Q: The target is a bacterial peptidase A2 domain-containing protein: MPIRFPYLPLFGTSGETFLAPLLPLELCLATANPVSTHGLLDSGATVNVMPYSLGIRLGADWKTQSPSVRLTGNLAAHDARALIVEAHIAAMEPVPLIFAWSESDDVPLLLGQVNFFQQFDVSFHGARLQFELDHARP

The starting minibinder is: MEERIYRFRNRAVVLIVLDLSNDPRRAIRDLERHLRRRFPGFTFDIELDDGVLRPRARSNDGNYRVPTDILEDEDGNPILIFVFRRLDGRRVRF

In silico complex, binder last:
Amino acid sequence: MPIRFPYLPLFGTSGETFLAPLLPLELCLATANPVSTHGLLDSGATVNVMPYSLGIRLGADWKTQSPSVRLTGNLAAHDARALIVEAHIAAMEPVPLIFAWSESDDVPLLLGQVNFFQQFDVSFHGARLQFELDHARP
Amino acid sequence: MEERIYRFRNRAVVLIVLDLSNDPRRAIRDLERHLRRRFPGFTFDIELDDGVLRPRARSNDGNYRVPTDILEDEDGNPILIFVFRRLDGRRVRF
């Protein structure tokens, strides 16, 4: 039942490259064309976070999007607004994900506690550079 | 009180921004009354314990699961999140 994924390259802010648990997924708003992308699995992130340009590609309208969402830490420098999208991951049942849609493109697409890890169990096998994904059990 | 609803197949996400700055107990009672009117067939328990909100919801007929979460808006107001999942797989109708 669990689906296995390899770690993939991610560039750091200083130009370094490292392998990270990047999840391929397809996102869409109900009426828009799907966008294929990767999200960084980050159990230390309080909320899912989406860069500005990705929300625009999905067809969201910044001016009317509400409510605002407060981000913390390095992400707090920019306004964010709640954006709910469908997520399609491999052959699993599609689920709604709630993102703090940031006004900045300096943030990666993050999958965090609210609400990715409430819906999915993740096993990180760092020594093998792989992770496994399964539906969370209540 | 601000409310947003997103419907997706057998699921729905409801976001509610709640203002607790003046009278938190009244705000919670008003919210529970609103939720009962808006979502008949569900039971809502919104606890405020030592400054921590704990929203809970369940369907009275057992046909939904309703996990909950909390975020904050830019002013620090709680954003309550109710994620409805209809267990028979049929489309949400509210």
């Amino acid at each position: 039942m669990p689906i296995r994924f390899p770690y993939l390259p991610l560039f750091g802010t200083s130009g370094e490259t490292f392998l990270a648990p990047l999840l391929p997924l397809e996102l869409c708003l109900a009426t828009a064309n799907p966008v294929s992308t990767h999200g960084l699995l980050d159990s230390g992130a309080t909320v899912n976070v989406m860069p500005y340009s990705l929300g625009i590609r999905l067809g969201a309208d910044w001016k009317t999007q509400s409510p605002s969402v407060r981000l913390t830490g390095n992400l707090a420098a920019h306004d964010a607004r709640a954006l709910i999208v469908e997520a399609h991951i491999a052959a699993m049942e599609p689920v709604p994900l709630i993102f703090a849609w940031s006004e900045s493109d300096d943030v990666p697409l993050l999958l965090g506690q609210v609400n990715f890890f409430q819906q999915f169990d993740v096993s990180f096998h760092g020594a093998r550079l792989q992770f496994e994904l399964d539906h969370a059990r209540p | 009180m601000e409310e947003r609803i997103y419907r997706f197949r057998n699921r729905a996400v409801v976001l509610i921004v709640l203002d607790l700055s003046n009278d938190p107990r009244r705000a919670i009672r008003d919210l529970e009354r609103h939720l009962r009117r808006r979502f008949p067939g569900f039971t809502f328990d919104i606890e405020l314990d030592d400054g921590v909100l704990r929203p809970r919801a369940r369907s009275n007929d057992g046909n939904y699961r309703v996990p909950t979460d909390i975020l904050e808006d830019e002013d620090g107001n709680p954003i309550l999140i109710f994620v409805f999942r209809r267990l028979d797989g049929r489309r949400v109708r509210f």

How does it sit?

A: All structures and outcomes here are computed predictions, not measurements. Binder Y6, F8, V13 and L15 cover a largely nonpolar target patch around P67, I84 and P96. Binder L71 rests against target V47 and V114, while binder E72 pairs with target R70 through both backbone and charge.

Q: What do the binder edits Y6E, V17P and V83E do?

A: Y6 touches target I84, V17 meets target P67, and V83 grazes target I98. Predicted binding is stronger, making this mutant the running best. E6 still touches I84, P17 loses steady contact, and E83 hydrogen-bonds to target N115. Pairing a carboxylate with that amide may help, though no edit is isolated.

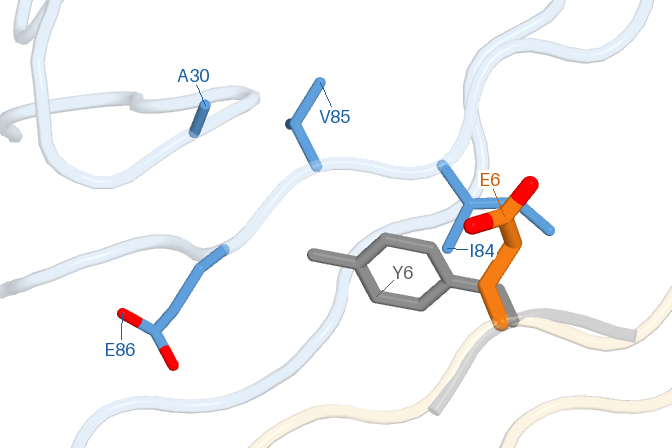
Y6E is shown with the old side chain gray, the new one orange, and target A30, I84, V85 and E86 blue. Here and below, any dashes link polar atoms that lie close in one sampled model; only those that persist from model to model count as bonds in the text.

Q: What about R9I and E83H on that background?

A: R9 forms a salt bridge with target E86, and E83 bonds to target N115. The mutant ranks worse. I9 has no steady partner and H83 touches N115 without bonding, so lost polar pairing is a plausible cause.

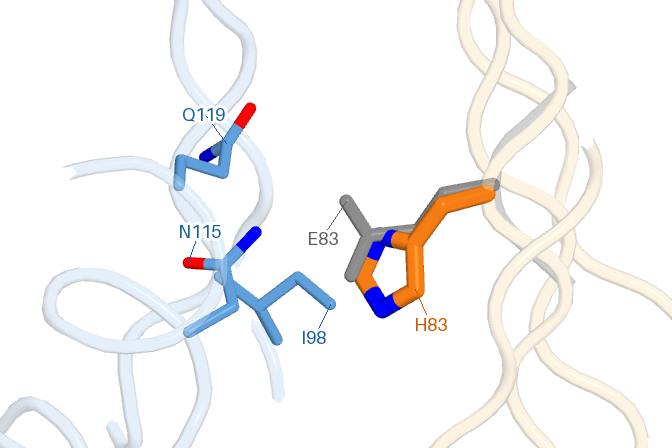
E83H is shown with target I98, N115 and Q119.

Q: And L71Y with G76D?

A: L71 sits against target V47 and V114, while G76 brushes target R70. This pair is expected to hurt greatly. Y71 leaves V114 and reaches target V69, A82 and I98, and D76 forms a salt bridge with R70. The bulky, hydroxyl-bearing ring may suit this nonpolar site poorly, or the backbone may need glycine's flexibility.

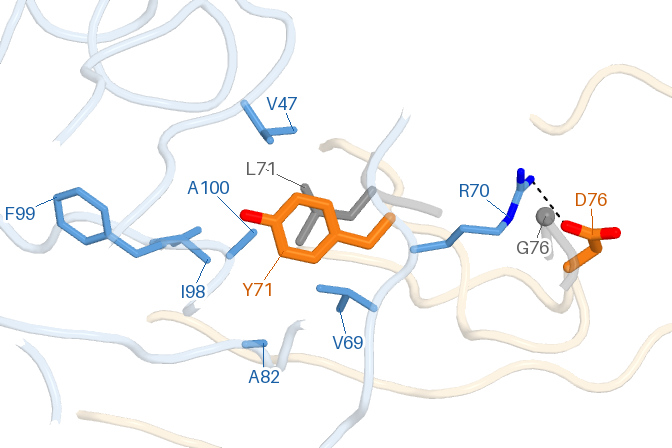
L71Y and G76D appear with target V47, V69, R70 and I98.

Q: How do F8Y, R11A and L15K fare?

A: F8 spans target I84, V85, E86 and P96, R11 touches target V95 and P96 and bonds to Q119, and L15 meets I84. Predicted binding is far weaker, and the binder cannot be placed reliably. Putting a charge beside nonpolar I84 is one possible cause.

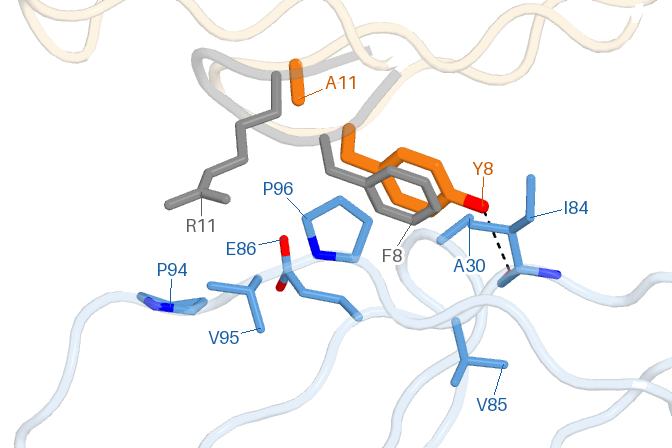
F8Y and R11A appear with target I84, E86, V95 and P96.

Q: What happens with R4H, D73L and E83S?

A: R4 bonds to target Q65 and the backbone of S66 and A82, D73 skims target S68 to R70, and E83 bonds to target N115. The combination is computed to be unfavorable. Of those bonds, H4 keeps only the one to S66, and S83 loses contact, perhaps because serine is too short.

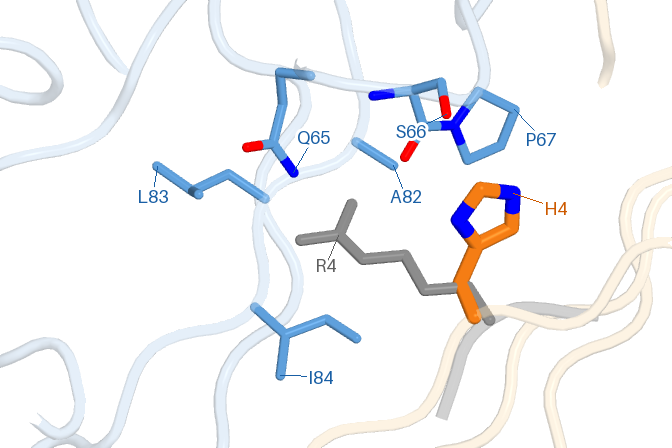
R4H is shown with target Q65, S66, P67 and A82.

Q: And N10R, D69T and L71W?

A: N10 grazes target E93, D69 touches target V114, and L71 lies against target V47 and V114. This mutant ranks far worse. R10 gains a salt bridge to E93, T69 keeps V114, and W71 spreads to target I98, F99 and A100, among others. As with tyrosine, a large ring here may shift the binder's seating despite the added contact.

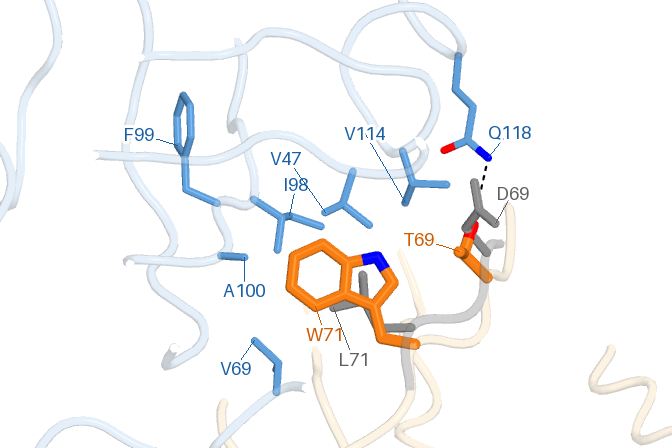
L71W and D69T appear with target V47, I98, F99 and V114.

Q: What of E6I with L15D?

A: Both old residues lean on target I84. The edits are expected to hurt badly, and no dependable binding arrangement emerges. This echoes the mutant containing L15K, suggesting that the patch resists either charge at binder position 15, although neither edit comes alone.

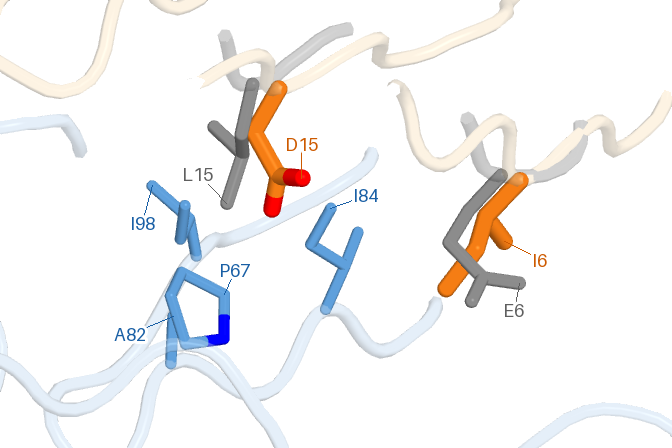
L15D and E6I appear with target P67, A82, I84 and I98.

Q: How about R4L, F8Y and R11M?

A: R4 bonds to target Q65, S66 and A82, F8 covers target I84 to E86 and P96, and R11 bonds to target Q119. Predicted binding is much weaker. L4 and M11 keep only nonbonded contact, Y8 slips off I84 and V85, and binder R9 loses its salt bridge. Removing the arginines' hydrogen-bond donors may contribute.

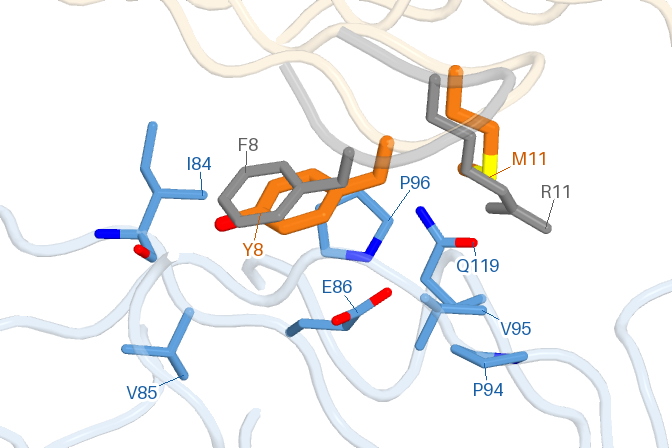
F8Y and R11M appear with target I84, E86, P96 and Q119.

Q: What do I46V and E74P do?

A: I46 has no lasting target contact, and E74 touches target S68 from a loop. The pair is computed to be favorable and joins the running best. V46 stays off the interface, P74 keeps S68, and binder P17 now meets target P67. The contacts explain little, though proline may steady the loop.

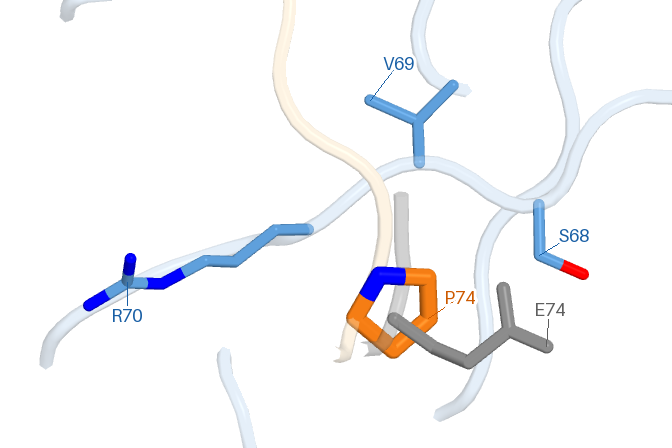
E74P is shown with target S68, V69 and R70.

Q: From there, what about N63L, P67R and L80I?

A: None of these binder residues steadily touches the target. The mutant ranks about the same and is not kept. R67 hydrogen-bonds to target Q118, while binder R11 trades target Q119 for E93. New bonds at an edge may do little more than replace bonds to water.

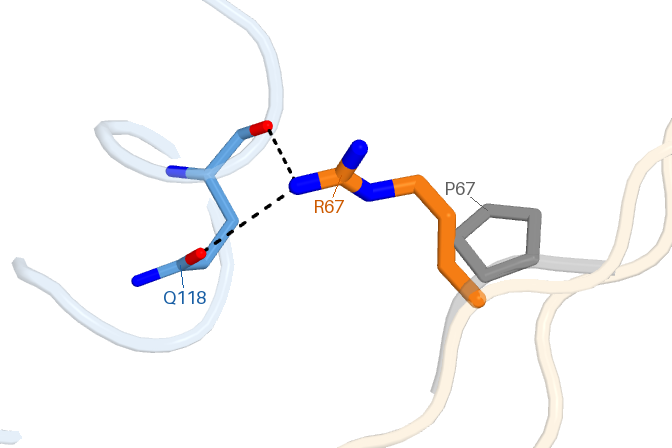
Binder P67R is shown with target Q118.

Q: And R9V with G76S?

A: R9 pairs with target E86 and lies along P94, while G76 brushes target R70. The result is computed to be strongly unfavorable. Neither new residue holds a target contact. Losing the salt bridge again is a likely cost, but replacing the glycine may also matter.

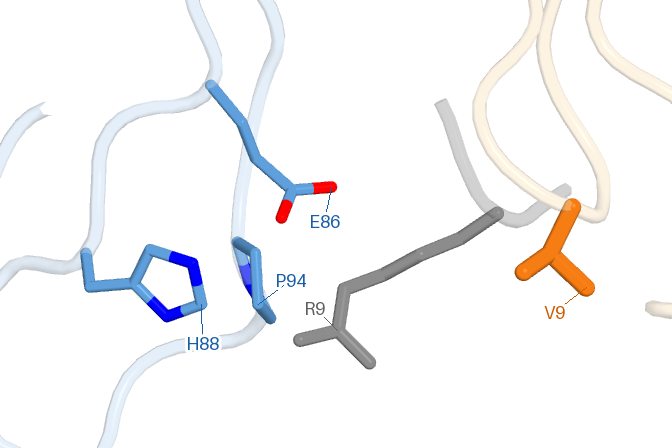
R9V is shown with target E86, H88 and P94.

Q: What follows from L15V and P74D?

A: L15 bridges target P67 and I84, and P74 touches target S68. Predicted binding is far weaker. V15 no longer reaches I84, and D74 gains a backbone bond to target R70 but sits near target D79. Thinner nonpolar cover and charge repulsion could both contribute.

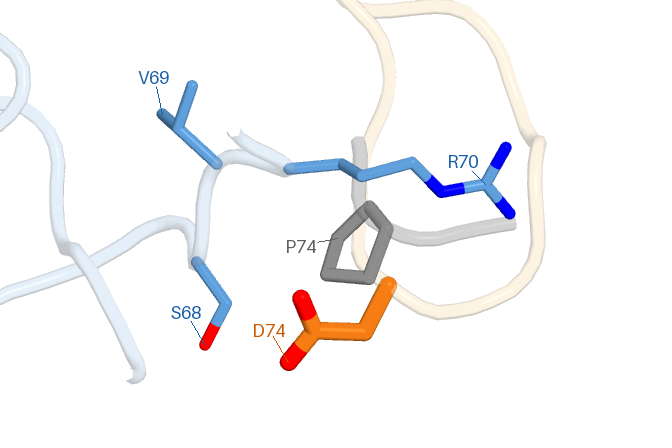
P74D is shown with target S68, V69 and R70.

Q: How do R11N and I79K compare?

A: R11 touches target P96 and bonds to Q119, while I79 meets target P67. The mutant ranks much worse. N11 bonds instead to target E86 and the P94 backbone, binder R9 loses its salt bridge, and K79 stays against P67. N11 may compete for E86, and lysine may suit a nonpolar neighbor poorly.

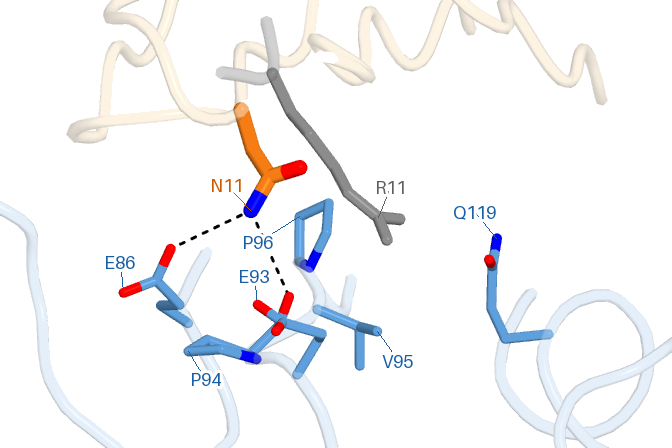
R11N is shown with target E86, P94, P96 and Q119.

Q: What about P67R with I70Q?

A: Binder P67 has no steady partner, and I70 only skims target V114. Predicted binding is essentially unchanged, so the running best stands. Q70 remains marginal and R67 again bonds to target Q118, suggesting that this bond adds little.

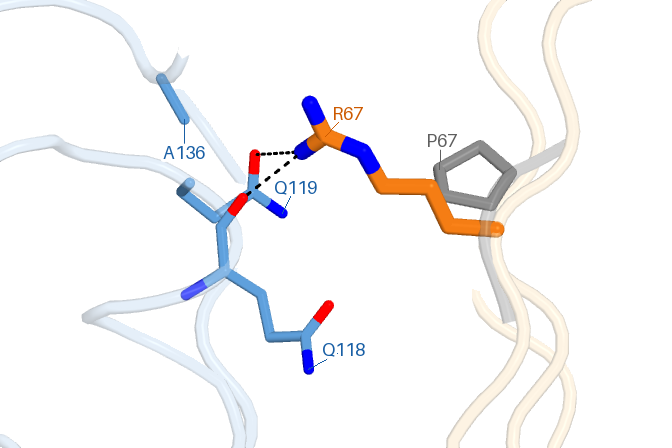
Binder P67R appears with target Q118, Q119 and A136.

Q: And R4E, R9F and E83H?

A: R4 bonds to target Q65, S66 and A82, R9 to target E86, and E83 to target N115. Together the edits are expected to hurt severely. E4 hardly reaches the target, F9 loses contact, and H83 touches target I98 and N115 without bonding. The combined loss of polar anchors probably accounts for it.

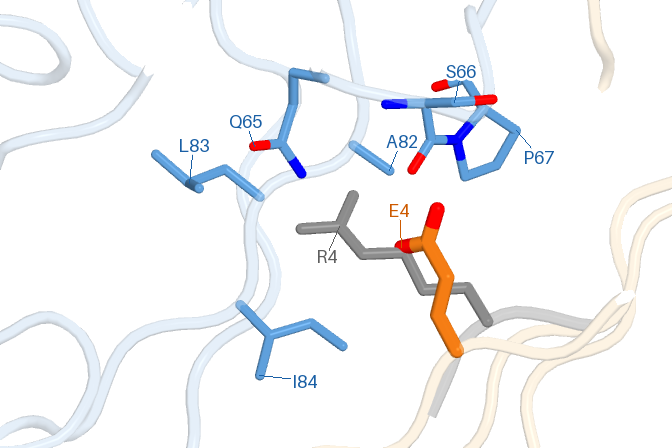
R4E is shown with target Q65, S66, P67 and A82.

Q: What do F8K, P17F and E83L do?

A: F8 covers target I84 to E86 and P96, P17 touches target P67, and E83 bonds to target N115. This mutant ranks far worse. K8 keeps only E86, now as a salt bridge, F17 stays on P67, and L83 cannot bond to N115. The new charge pair seemingly cannot repay the lost ring and hydrogen bond.

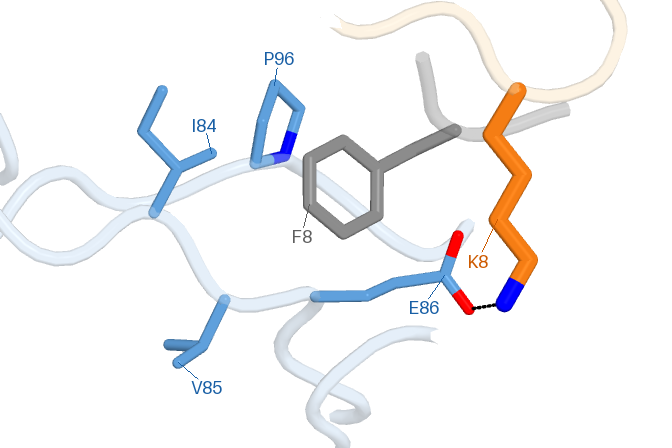
F8K is shown with target I84, V85, E86 and P96.

Q: How about R4T with F8Y?

A: R4 bonds to target Q65, S66 and A82, and F8 lies across target I84 to E86 and P96. The pair is computed to be roughly neutral and is not kept. T4 retains the S66 bond, while Y8 covers I84 to E86 and bonds to the backbone of target A30 and I84. Either both edits are tolerated or they offset each other, so F8Y alone need not explain the earlier losses.

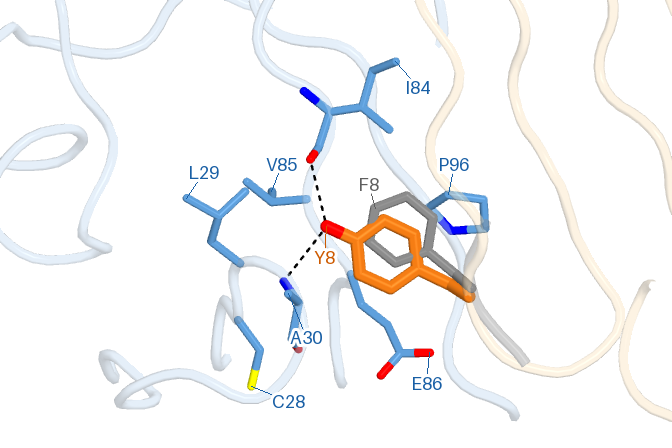
F8Y is shown with target A30, I84, V85 and E86.

Q: Which design is best overall?

A: It carries Y6E, V17P, I46V, E74P and V83E, ranks far better than the start, and has a confidently predicted interface: MEERIERFRNRAVVLIPLDLSNDPRRAIRDLERHLRRRFPGFTFDVELDDGVLRPRARSNDGNYRVPTDILEDPDGNPILIFEFRRLDGRRVRF

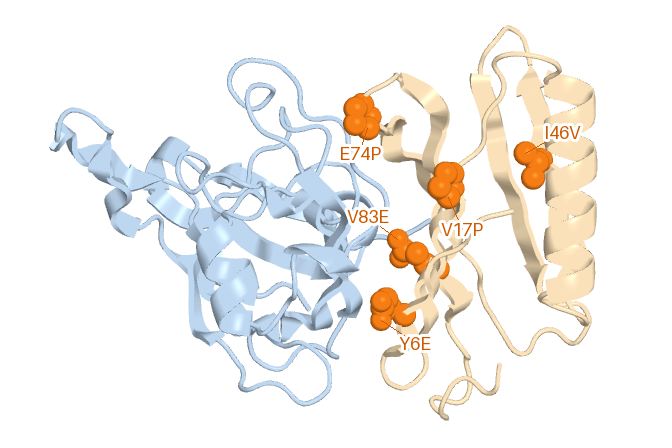
The whole complex shows the target in pale blue, the binder in pale orange, and side chains changed from the start as orange spheres.

Q: What does this target want from a binder?

A: Because the edits come in groups, individual roles are inferred. The predictions favor nonpolar cover over target P67, I84, P96 and I98, from an aromatic ring at binder position 8, leucine at 15, and V13, I79 and I81. They also favor leucine at binder position 71, against target V47, V69 and V114.

Around that core, they favor binder R9 pairing with target E86, binder R11 reaching target P96 and Q119, and binder E83 bonding to target N115. Binder position 4 suits a hydrogen-bond donor such as arginine, and 74 suits proline. Binder E72 holds target R70 but is never varied.

The predictions disfavor mutants that put charge at binder positions 8, 15 or 79, shorten L15, put a large ring at 71, or replace R9, R11, G76 or E83.